# Side-chain replacements in a minibinder against the protease Prp

The target is the ribosomal processing cysteine protease Prp from Acidaminobacter.

Target sequence: MVKARVVWSGSVPILFEIEGHAGQADYGQDVVCAAVSVLGQTALVSLDEIAGIHNLDFTVEEGYLLCRLPMDLSKVQRETARILVESMVLGLRGVAESAPDFVKLFTEEVESDAY

Starting binder sequence: GISFKDVIEAFAEQFAKRAANFFKNGDFSEEAIEELRKILERALKRQLKHLAKKAGGDDDDEEEIEEFIEEALESLDEAFEEAKEAAKS

Here is the predicted structure of the unmutated complex.
């Protein structure tokens, strides 16, 4: 089971995390894991290269990806990041719909101004 | 804002690079590669349409956006074909 978690504060993406099976996988699960990993890594690299966010706090390991966005984004960076992360979620949702036994997508909201 | 063409172009390039990297590092059969290709092509098409719509493209540019999406899918298909040839060795 691959678990994708995306955390928002309003329209601002806070972090996303992809965790799941690493190494050996059941038939079909390794394909789904690869697909989800492509989606997550594309979003991570795109935040850097397209949104210009060069201080992302991230971890990429076998079977694990975490990307945390900094809080000090400019307005343009926030808007671009939102669109990129929304796009990733759309792709992840599509995979979860076609392979519900292998992928779960979780969307969470944190309180704005809580800090 | 940013130009939707620049966003779509850069995104498609990164998507294809990530996919190719997984094919090179993965030990996938030809059948698994084809299955992954179908999943990723569908996802890329959805994502590119979303990016074009949100990044400032309008409905009048729909044909241009669809042509670009086809070009991006062809680039991804080339990565899949290279992986299939490597798997045959």
């Amino acid at each position: 089971m691959v678990k994708a978690r995306v955390v928002w504060s309003g329209s601002v993406p806070i972090l996303f995390e992809i965790e799941g099976h690493a190494g050996q996988a059941d038939y079909g699960q390794d394909v789904v894991c690869a697909a989800v990993s492509v989606l997550g890594q594309t979003a991570l690299v795109s935040l850097d290269e397209i949104a210009g966010i060069h201080n992302l706090d991230f971890t990429v390991e076998e079977g694990y990806l975490l990307c945390r966005l900094p809080m000090d984004l400019s307005k343009v960076q926030r808007e671009t990041a939102r669109i990129l992360v929304e796009s990733m979620v759309l792709g992840l949702r599509g995979v979860a719909e076609s392979a519900p036994d292998f992928v779960k997508l979780f969307t969470e909201e944190v309180e704005s101004d809580a800090y | 804002g940013i130009s939707f063409k620049d966003v779509i172009e850069a995104f498609a390039e990164q998507f294809a690079k990530r996919a190719a990297n997984f094919f090179k590092n993965g030990d996938f059969s030809e059948e698994a590669i084809e299955e992954l290709r179908k999943i990723l092509e569908r996802a890329l098409k959805r994502q590119l349409k979303h990016l074009a719509k949100k990044a400032g493209g309008d409905d009048d540019d729909e044909e241009e956006i669809e042509e670009f999406i086809e070009e991006a899918l062809e680039s991804l298909d080339e990565a899949f074909e290279e992986a299939k040839e490597a798997a045959k060795s």

All structures and binding outcomes here are computational predictions, and none has been measured.

## Phenylalanine 22 to leucine, leucine 40 to isoleucine

In the starting binder, Phe22 on the first helix lies against target Ser37, Val38 and Gln41, and Leu40 on the second meets target Ala35 and Val38. Replacing both is predicted to weaken binding greatly. The candidate cannot be placed reliably on the target. A lost ring and a shifted branch point may spoil the fit around target Val38.

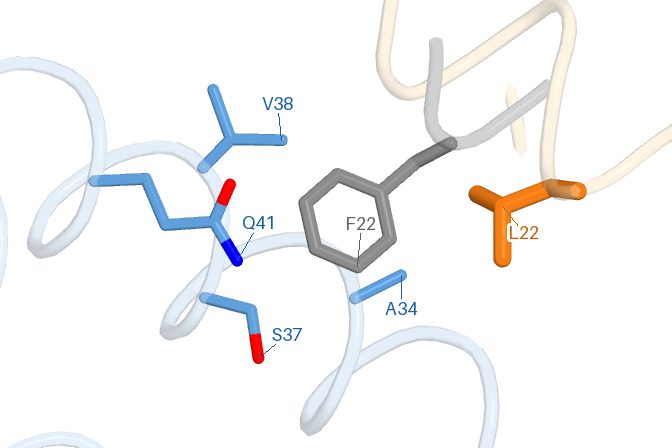
Phenylalanine 22 (gray) to leucine (orange), overlaid on the earlier pose, with target Ala34, Ser37, Val38 and Gln41 (blue). Throughout, dashed lines are the polar contacts of just the one model drawn; the discussion ignores those that don't recur across predictions.

## Phenylalanine 11 to arginine, histidine 50 to alanine

Binder Phe11 touches target Thr42 and Leu84, while binder His50 hydrogen-bonds to target Glu86 and rests against Ser87 and Leu90. Predicted affinity decreases sharply, and no dependable complex emerges. Arginine probably brings charge into a largely nonpolar site, and alanine lacks histidine's reach.

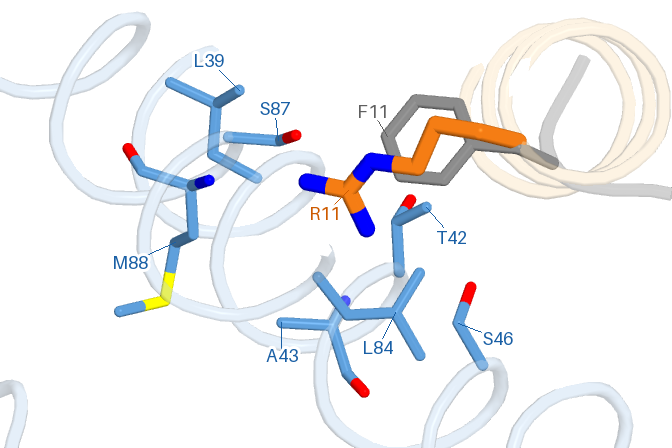
Phenylalanine 11 to arginine, near target Leu39, Thr42, Leu84 and Met88.

## Phenylalanine 22 to leucine, leucine 51 to valine

This candidate shrinks binder Phe22, which covers target Ser37, Val38 and Gln41, and binder Leu51, which meets target Ile83 and Ser87. It is a far poorer predicted binder. Its position on the target is uncertain, perhaps because nonpolar surface is removed at both ends of the interface.

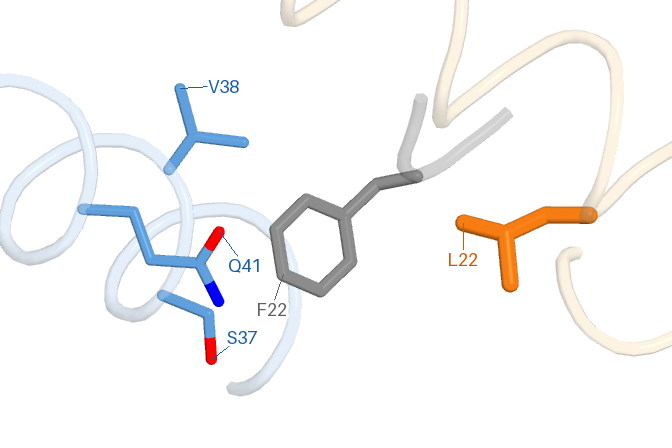
Phenylalanine 22 to leucine, overlaid on the earlier pose beside target Ser37, Val38 and Gln41.

## Arginine 18 to proline, leucine 36 to phenylalanine

Binder Arg18 lies along target Val38, Gln41 and Thr42, and binder Leu36 fits against target Val31, Ala34 and Ala35. The predicted effect is strongly negative, with no trustworthy bound model. Proline likely disrupts the first helix, and phenylalanine may be too bulky for its site.

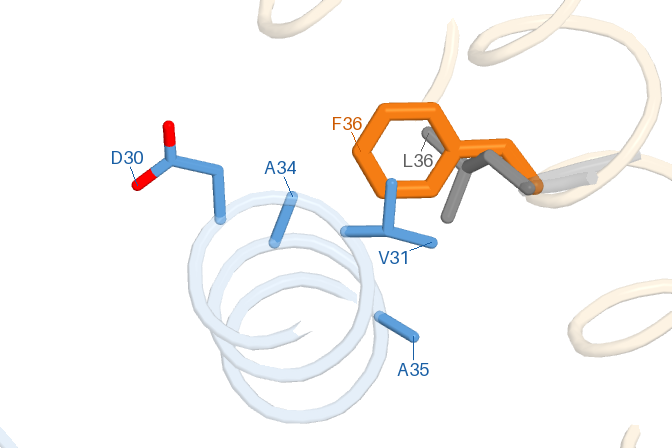
Leucine 36 to phenylalanine, with target Asp30, Val31, Ala34 and Ala35.

## Lysine 17 to arginine, arginine 46 to glutamate

Binder Lys17 has no lasting target contact, whereas binder Arg46 touches target Leu90 and forms a salt bridge with Glu97. The pair is predicted to strengthen binding and enters the working design.

Binder Arg17 stays off the target, and Glu46 keeps the contact with target Leu90 without the salt bridge. Binder Leu51 gains target Leu84, while binder Arg18 leaves target Val38 and binder Gln47 loses its hydrogen bond to target Ser87. These contacts do not readily explain the gain.

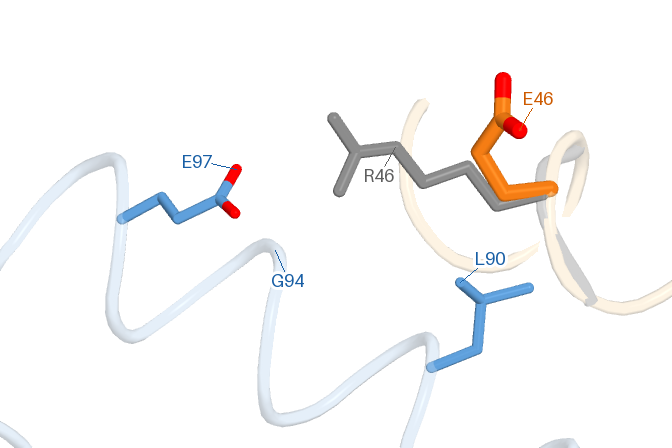
Arginine 46 to glutamate, with target Leu90, Gly94 and Glu97.

## Leucine 40 to phenylalanine, glutamine 47 to methionine

In the working design, Leu40 meets target Ala35 and Val38, and Gln47 rests on target Ser87. Predicted affinity decreases steeply, and the model settles on no clear arrangement. The ring may crowd the target helix, while methionine gives up an amide suited to a neighboring serine.

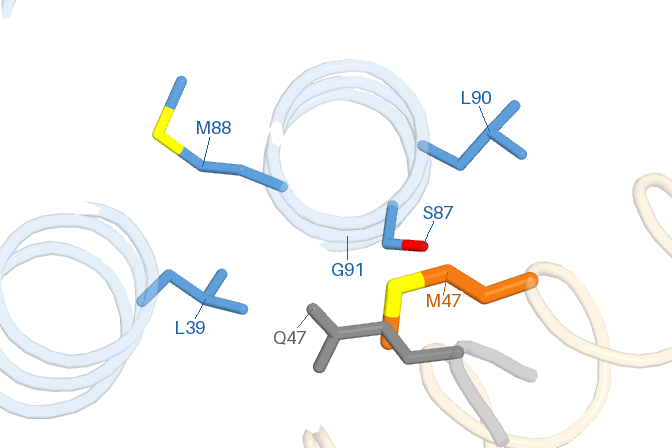
Glutamine 47 to methionine, near target Leu39, Ser87, Leu90 and Gly91.

## Phenylalanine 11 to tryptophan, glutamine 47 to arginine

Larger side chains replace binder Phe11, beside target Thr42, and binder Gln47, beside target Ser87. The result is a much poorer predicted binder that docks unreliably. These central positions may have little room for extra bulk or charge.

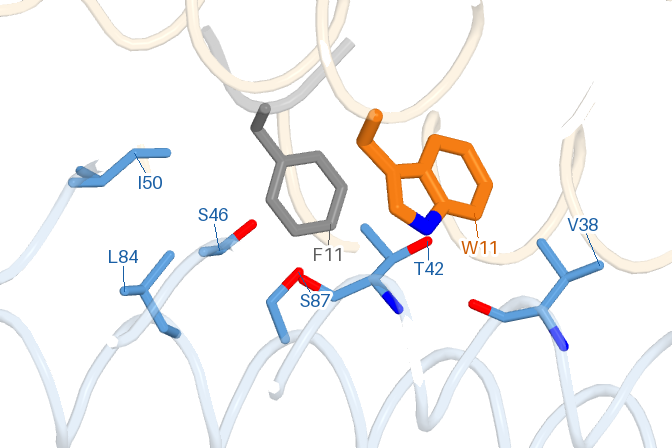
Phenylalanine 11 to tryptophan, overlaid on the earlier pose near target Thr42, Ser46, Leu84 and Ser87.

## Isoleucine 39 to tyrosine, glutamate 46 to phenylalanine

Binder Ile39 only grazes target Val31, Ala35 and Val95, and binder Glu46 touches target Leu90. Making both aromatic is predicted to weaken binding severely. No reliable contacts can be read, though tyrosine may overfill the space around isoleucine.

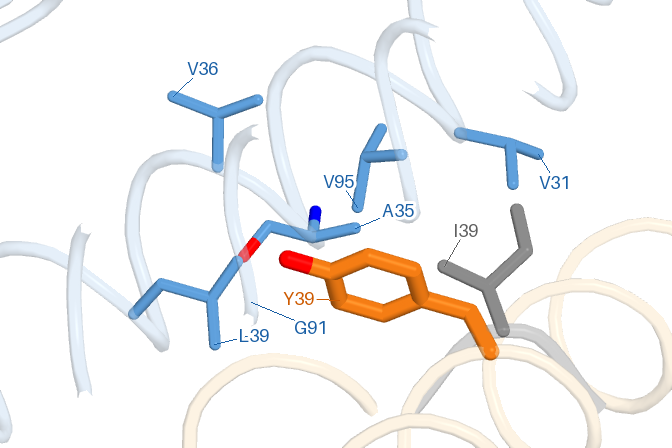
Isoleucine 39 to tyrosine, overlaid on the earlier pose near target Val31, Ala35, Leu39 and Val95.

## Alanine 16 to valine, glycine 26 to serine

Neither Ala16, on the binder's first helix, nor Gly26, in the following loop, consistently touches the target. The predicted effect is positive, and both replacements are carried forward. The new residues also stay clear of the target, but binder Gln47 regains its hydrogen bond to target Ser87. The benefit may be indirect, perhaps through a less flexible loop.

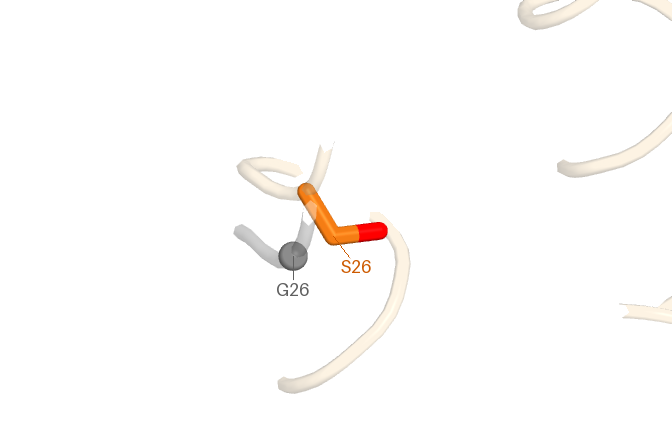
Glycine 26 to serine, with no target residue close enough to draw.

## Isoleucine 39 to leucine, leucine 40 to tyrosine

Binder Ile39 skims target Val31, Ala35 and Val95, while its neighbor Leu40 sits on target Ala35 and Val38. Predicted affinity decreases greatly.

Binder Leu39 meets target Ala35, and binder Tyr40 covers target Ala34, Ala35 and Val38, hydrogen-bonding to the Ala34 backbone. However, binder Phe15 and Leu36 lose target Leu39 and Ala35, respectively, and the hydrogen bond to target Ser87 disappears. Accommodating tyrosine may disturb the surrounding fit.

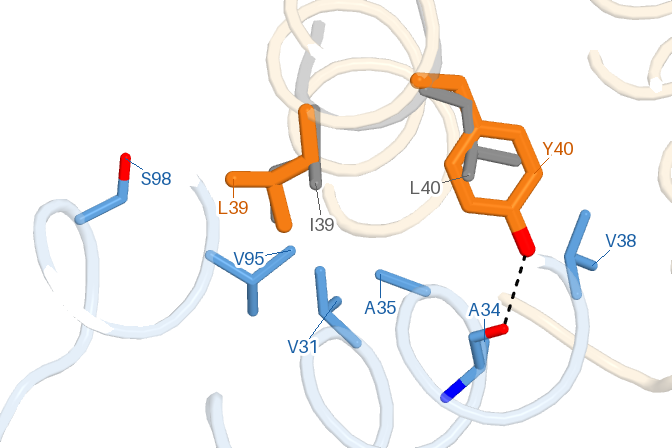
Leucine 40 to tyrosine and isoleucine 39 to leucine, near target Ala34, Ala35, Val38 and Val95.

## Alanine 32 to tryptophan, alanine 55 to threonine

At opposite ends of the binder's second helix, Ala32 brushes target Val31 and Ala55 brushes target Ile83. This candidate is a far poorer predicted binder. Its Trp32 spreads over target Tyr27, Asp30 and Val31, while its Thr55 makes no lasting contact. The contacts leave so large a loss unexplained.

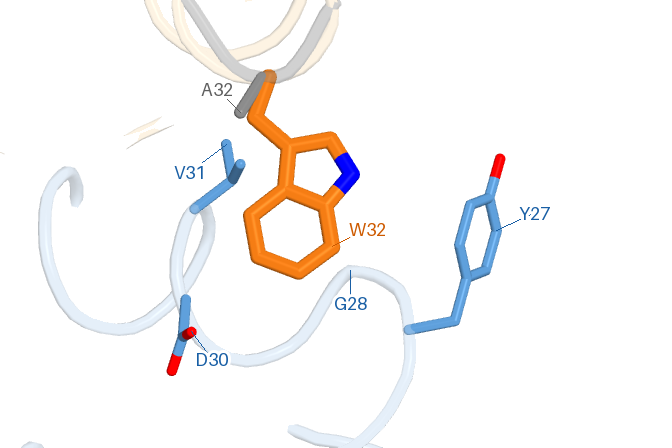
Alanine 32 to tryptophan, with target Tyr27, Gly28, Asp30 and Val31.

## Phenylalanine 22 to leucine, glutamate 46 to tryptophan

Binder Phe22 now spans target Ala34, Ser37, Val38 and Gln41, and binder Glu46 just reaches target Leu90. The predicted effect is heavily negative. Binder Trp46 lies against target Leu90, but binder Leu22 retains only target Ala34 and Val38. Every candidate with Leu22 fares badly, suggesting that the ring matters, although this replacement never appears alone.

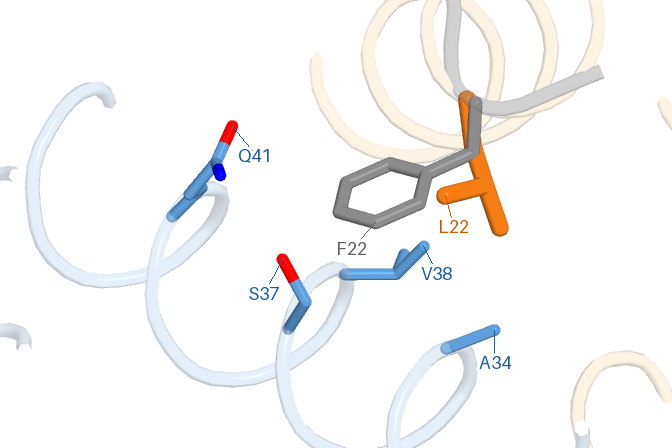
Phenylalanine 22 to leucine, with target Ala34, Ser37, Val38 and Gln41.

## Alanine 32 to glutamine, histidine 50 to phenylalanine

Binder Ala32 lightly touches target Val31, and binder His50 contacts target Glu86, Ser87 and Leu90, with a hydrogen bond to the glutamate. Predicted affinity increases, and this becomes the working design.

Binder Gln32 settles on target Val31. Binder Phe50 gives up the hydrogen bond but keeps histidine's neighbors and adds target Ile83. Elsewhere, binder Glu35 gains a hydrogen bond to target Tyr27, and binder Phe28 and Ile39 engage target Val31 and Ala35, though some packing at target Ser37 and Val38 is lost. Better coverage at both ends may explain the gain, which belongs to the pair.

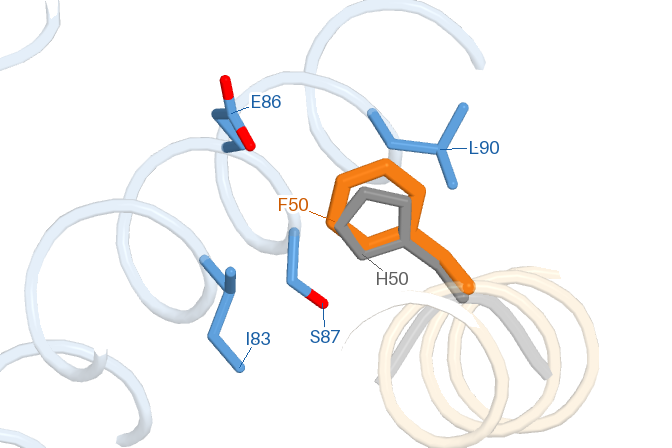
Histidine 50 to phenylalanine, with target Ile83, Glu86, Ser87 and Leu90.

## Glutamate 35 to aspartate, leucine 40 to asparagine

Binder Glu35 hydrogen-bonds to target Tyr27 and leans on Val31, while binder Leu40 covers target Ala35 and Val38. These replacements are predicted to weaken binding. Aspartate keeps the hydrogen bond but loses target Val31, and asparagine hardly reaches leucine's partners. Lost nonpolar packing is the likely cost, even though binder Phe15 and Ala19 pick up target Val38.

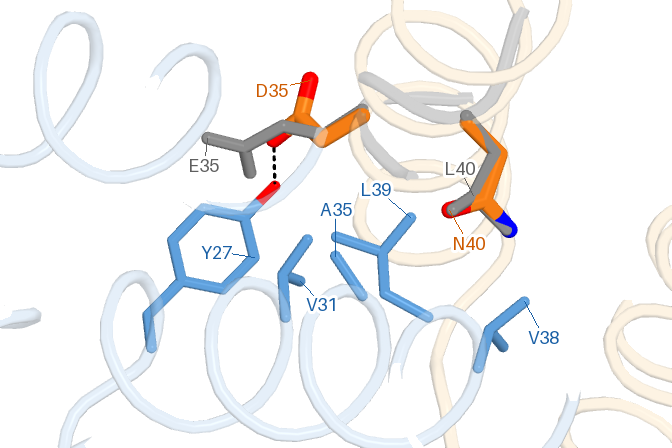
Glutamate 35 to aspartate and leucine 40 to asparagine, near target Tyr27, Val31, Ala35 and Val38.

## Glutamine 14 to asparagine, alanine 55 to aspartate

Binder Gln14 rests on target Val45, and binder Ala55 grazes target Ile83. The candidate is a poorer predicted binder. Its Asn14 trades the valine contact for a hydrogen bond to target Ser46, and its Asp55 stays off the target. That bond may not repay the lost packing, which includes binder Leu51 against target Leu84.

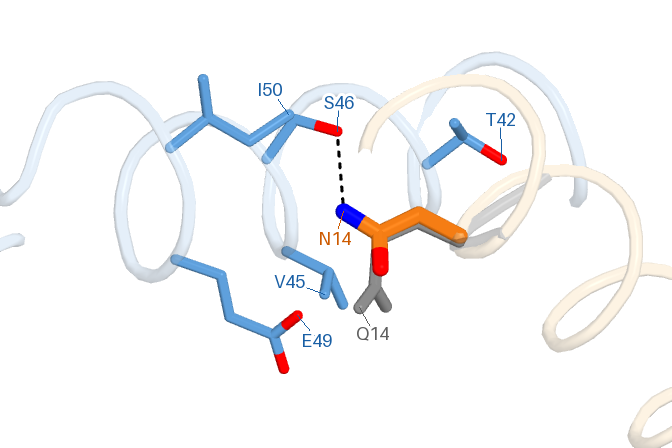
Glutamine 14 to asparagine, near target Thr42, Val45, Ser46 and Glu49.

## Glutamate 46 to proline, leucine 51 to isoleucine

Binder Glu46 skims target Leu90, while binder Leu51 nestles among target Ile83, Leu84 and Ser87. Predicted affinity decreases. Proline keeps the faint contact, but isoleucine misses target Leu84. Both helix strain from proline and isoleucine's different branching could contribute.

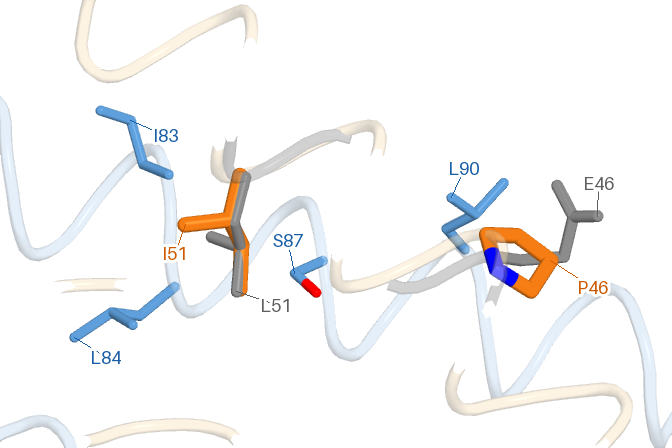
Leucine 51 to isoleucine and glutamate 46 to proline, with target Ile83, Leu84, Ser87 and Leu90.

## Phenylalanine 28 to tryptophan, glutamine 47 to lysine

From the binder's loop, Phe28 covers target Asp30, Val31 and Ala34, while binder Gln47 hydrogen-bonds to target Ser87. The predicted effect is sharply negative, leaving the binding geometry unresolved. Methionine and arginine at binder position 47 accompany the same result, which hints at a need for glutamine, though tryptophan may also fit poorly.

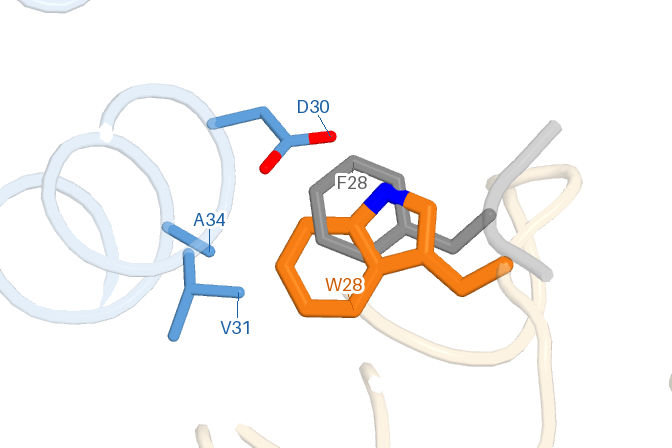
Phenylalanine 28 to tryptophan, with target Asp30, Val31 and Ala34.

## Leucine 40 to valine, alanine 43 to tryptophan

Binder Leu40 contacts target Ala35 and Val38, and Ala43, one turn along, scarcely reaches target Leu39. The pair is predicted to weaken binding greatly. Valine loses steady contact, while tryptophan finds target Val95. Binder Gln14, Arg18 and Phe28 also lose packing, suggesting that the large ring shifts the binder.

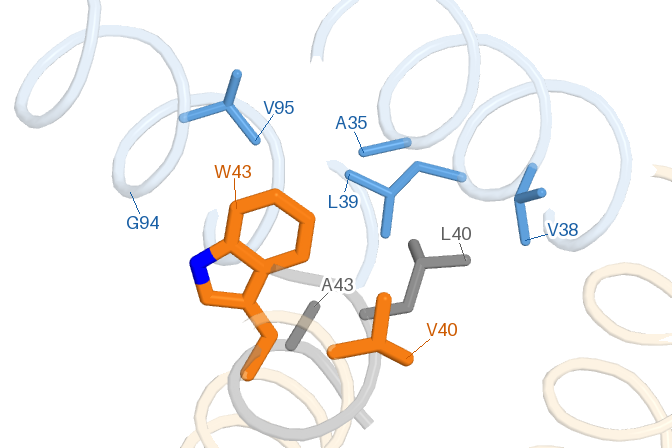
Alanine 43 to tryptophan and leucine 40 to valine, near target Ala35, Val38, Leu39 and Val95.

## Leucine 51 to tyrosine, lysine 54 to glutamate

Binder Leu51 meets target Ile83, Leu84 and Ser87. Binder Lys54 lies on target Ile83, near the likewise positive target Arg82. Predicted affinity decreases.

Tyrosine keeps leucine's partners and hydrogen-bonds to target Ser87. Glutamate forms a salt bridge with target Arg82 but approaches the negative target Glu86, and binder Glu35 loses its bond to target Tyr27. The charge reversal may merely exchange one repulsion for another.

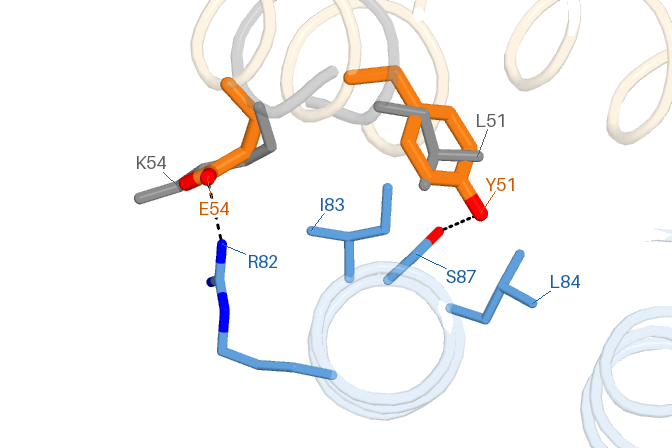
Leucine 51 to tyrosine and lysine 54 to glutamate, with target Arg82, Ile83, Leu84 and Ser87.

## The final design

The best design combines alanine 16 to valine, lysine 17 to arginine, glycine 26 to serine, alanine 32 to glutamine, arginine 46 to glutamate and histidine 50 to phenylalanine. It is a far better predicted binder than the start, with a confidently modelled interface.

Final binder sequence: GISFKDVIEAFAEQFVRRAANFFKNSDFSEEQIEELRKILERALKEQLKFLAKKAGGDDDDEEEIEEFIEEALESLDEAFEEAKEAAKS

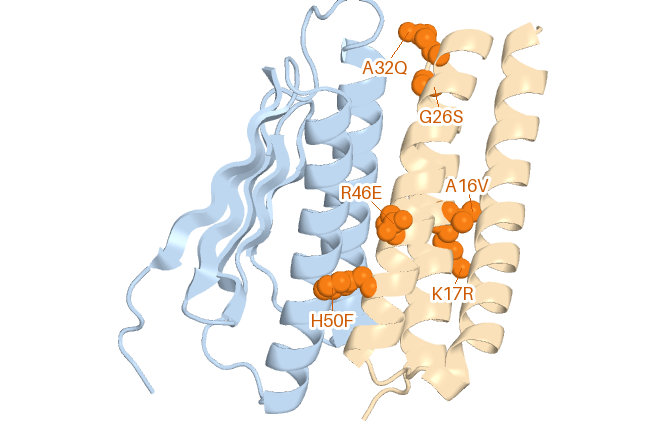
The final complex, with the target pale blue, the binder pale orange and replaced side chains as orange spheres.

## What this target wants from a binder

The predictions favor closely fitted nonpolar side chains along the target helix from Val31 to Ile50: phenylalanine at binder positions 11, 15, 22 and 28, and leucine at 36 and 40. Long polar side chains border them, with binder Gln14 and Arg18 on target Val45, Gln32 on target Val31, and Glu31 and Glu35 hydrogen-bonding to target Tyr27.

Against target Ile83 to Leu90, they favor a neutral hydrogen-bonding glutamine at binder position 47, phenylalanine at 50 and leucine at 51. Binder Val16, Arg17, Ser26 and Glu46 accompany predicted gains despite little or no target contact.

The predictions disfavor helical prolines, positive charge at binder positions 11 and 47, shrinking Phe22, reshaping Leu40 or Leu51, and larger rings at 11, 28, 32, 36, 39, 43 or 46. Because replacements come in pairs, each preference is an inference, best supported at positions 22, 40, 47 and 51. An added hydrogen bond or salt bridge does not by itself signal higher predicted affinity.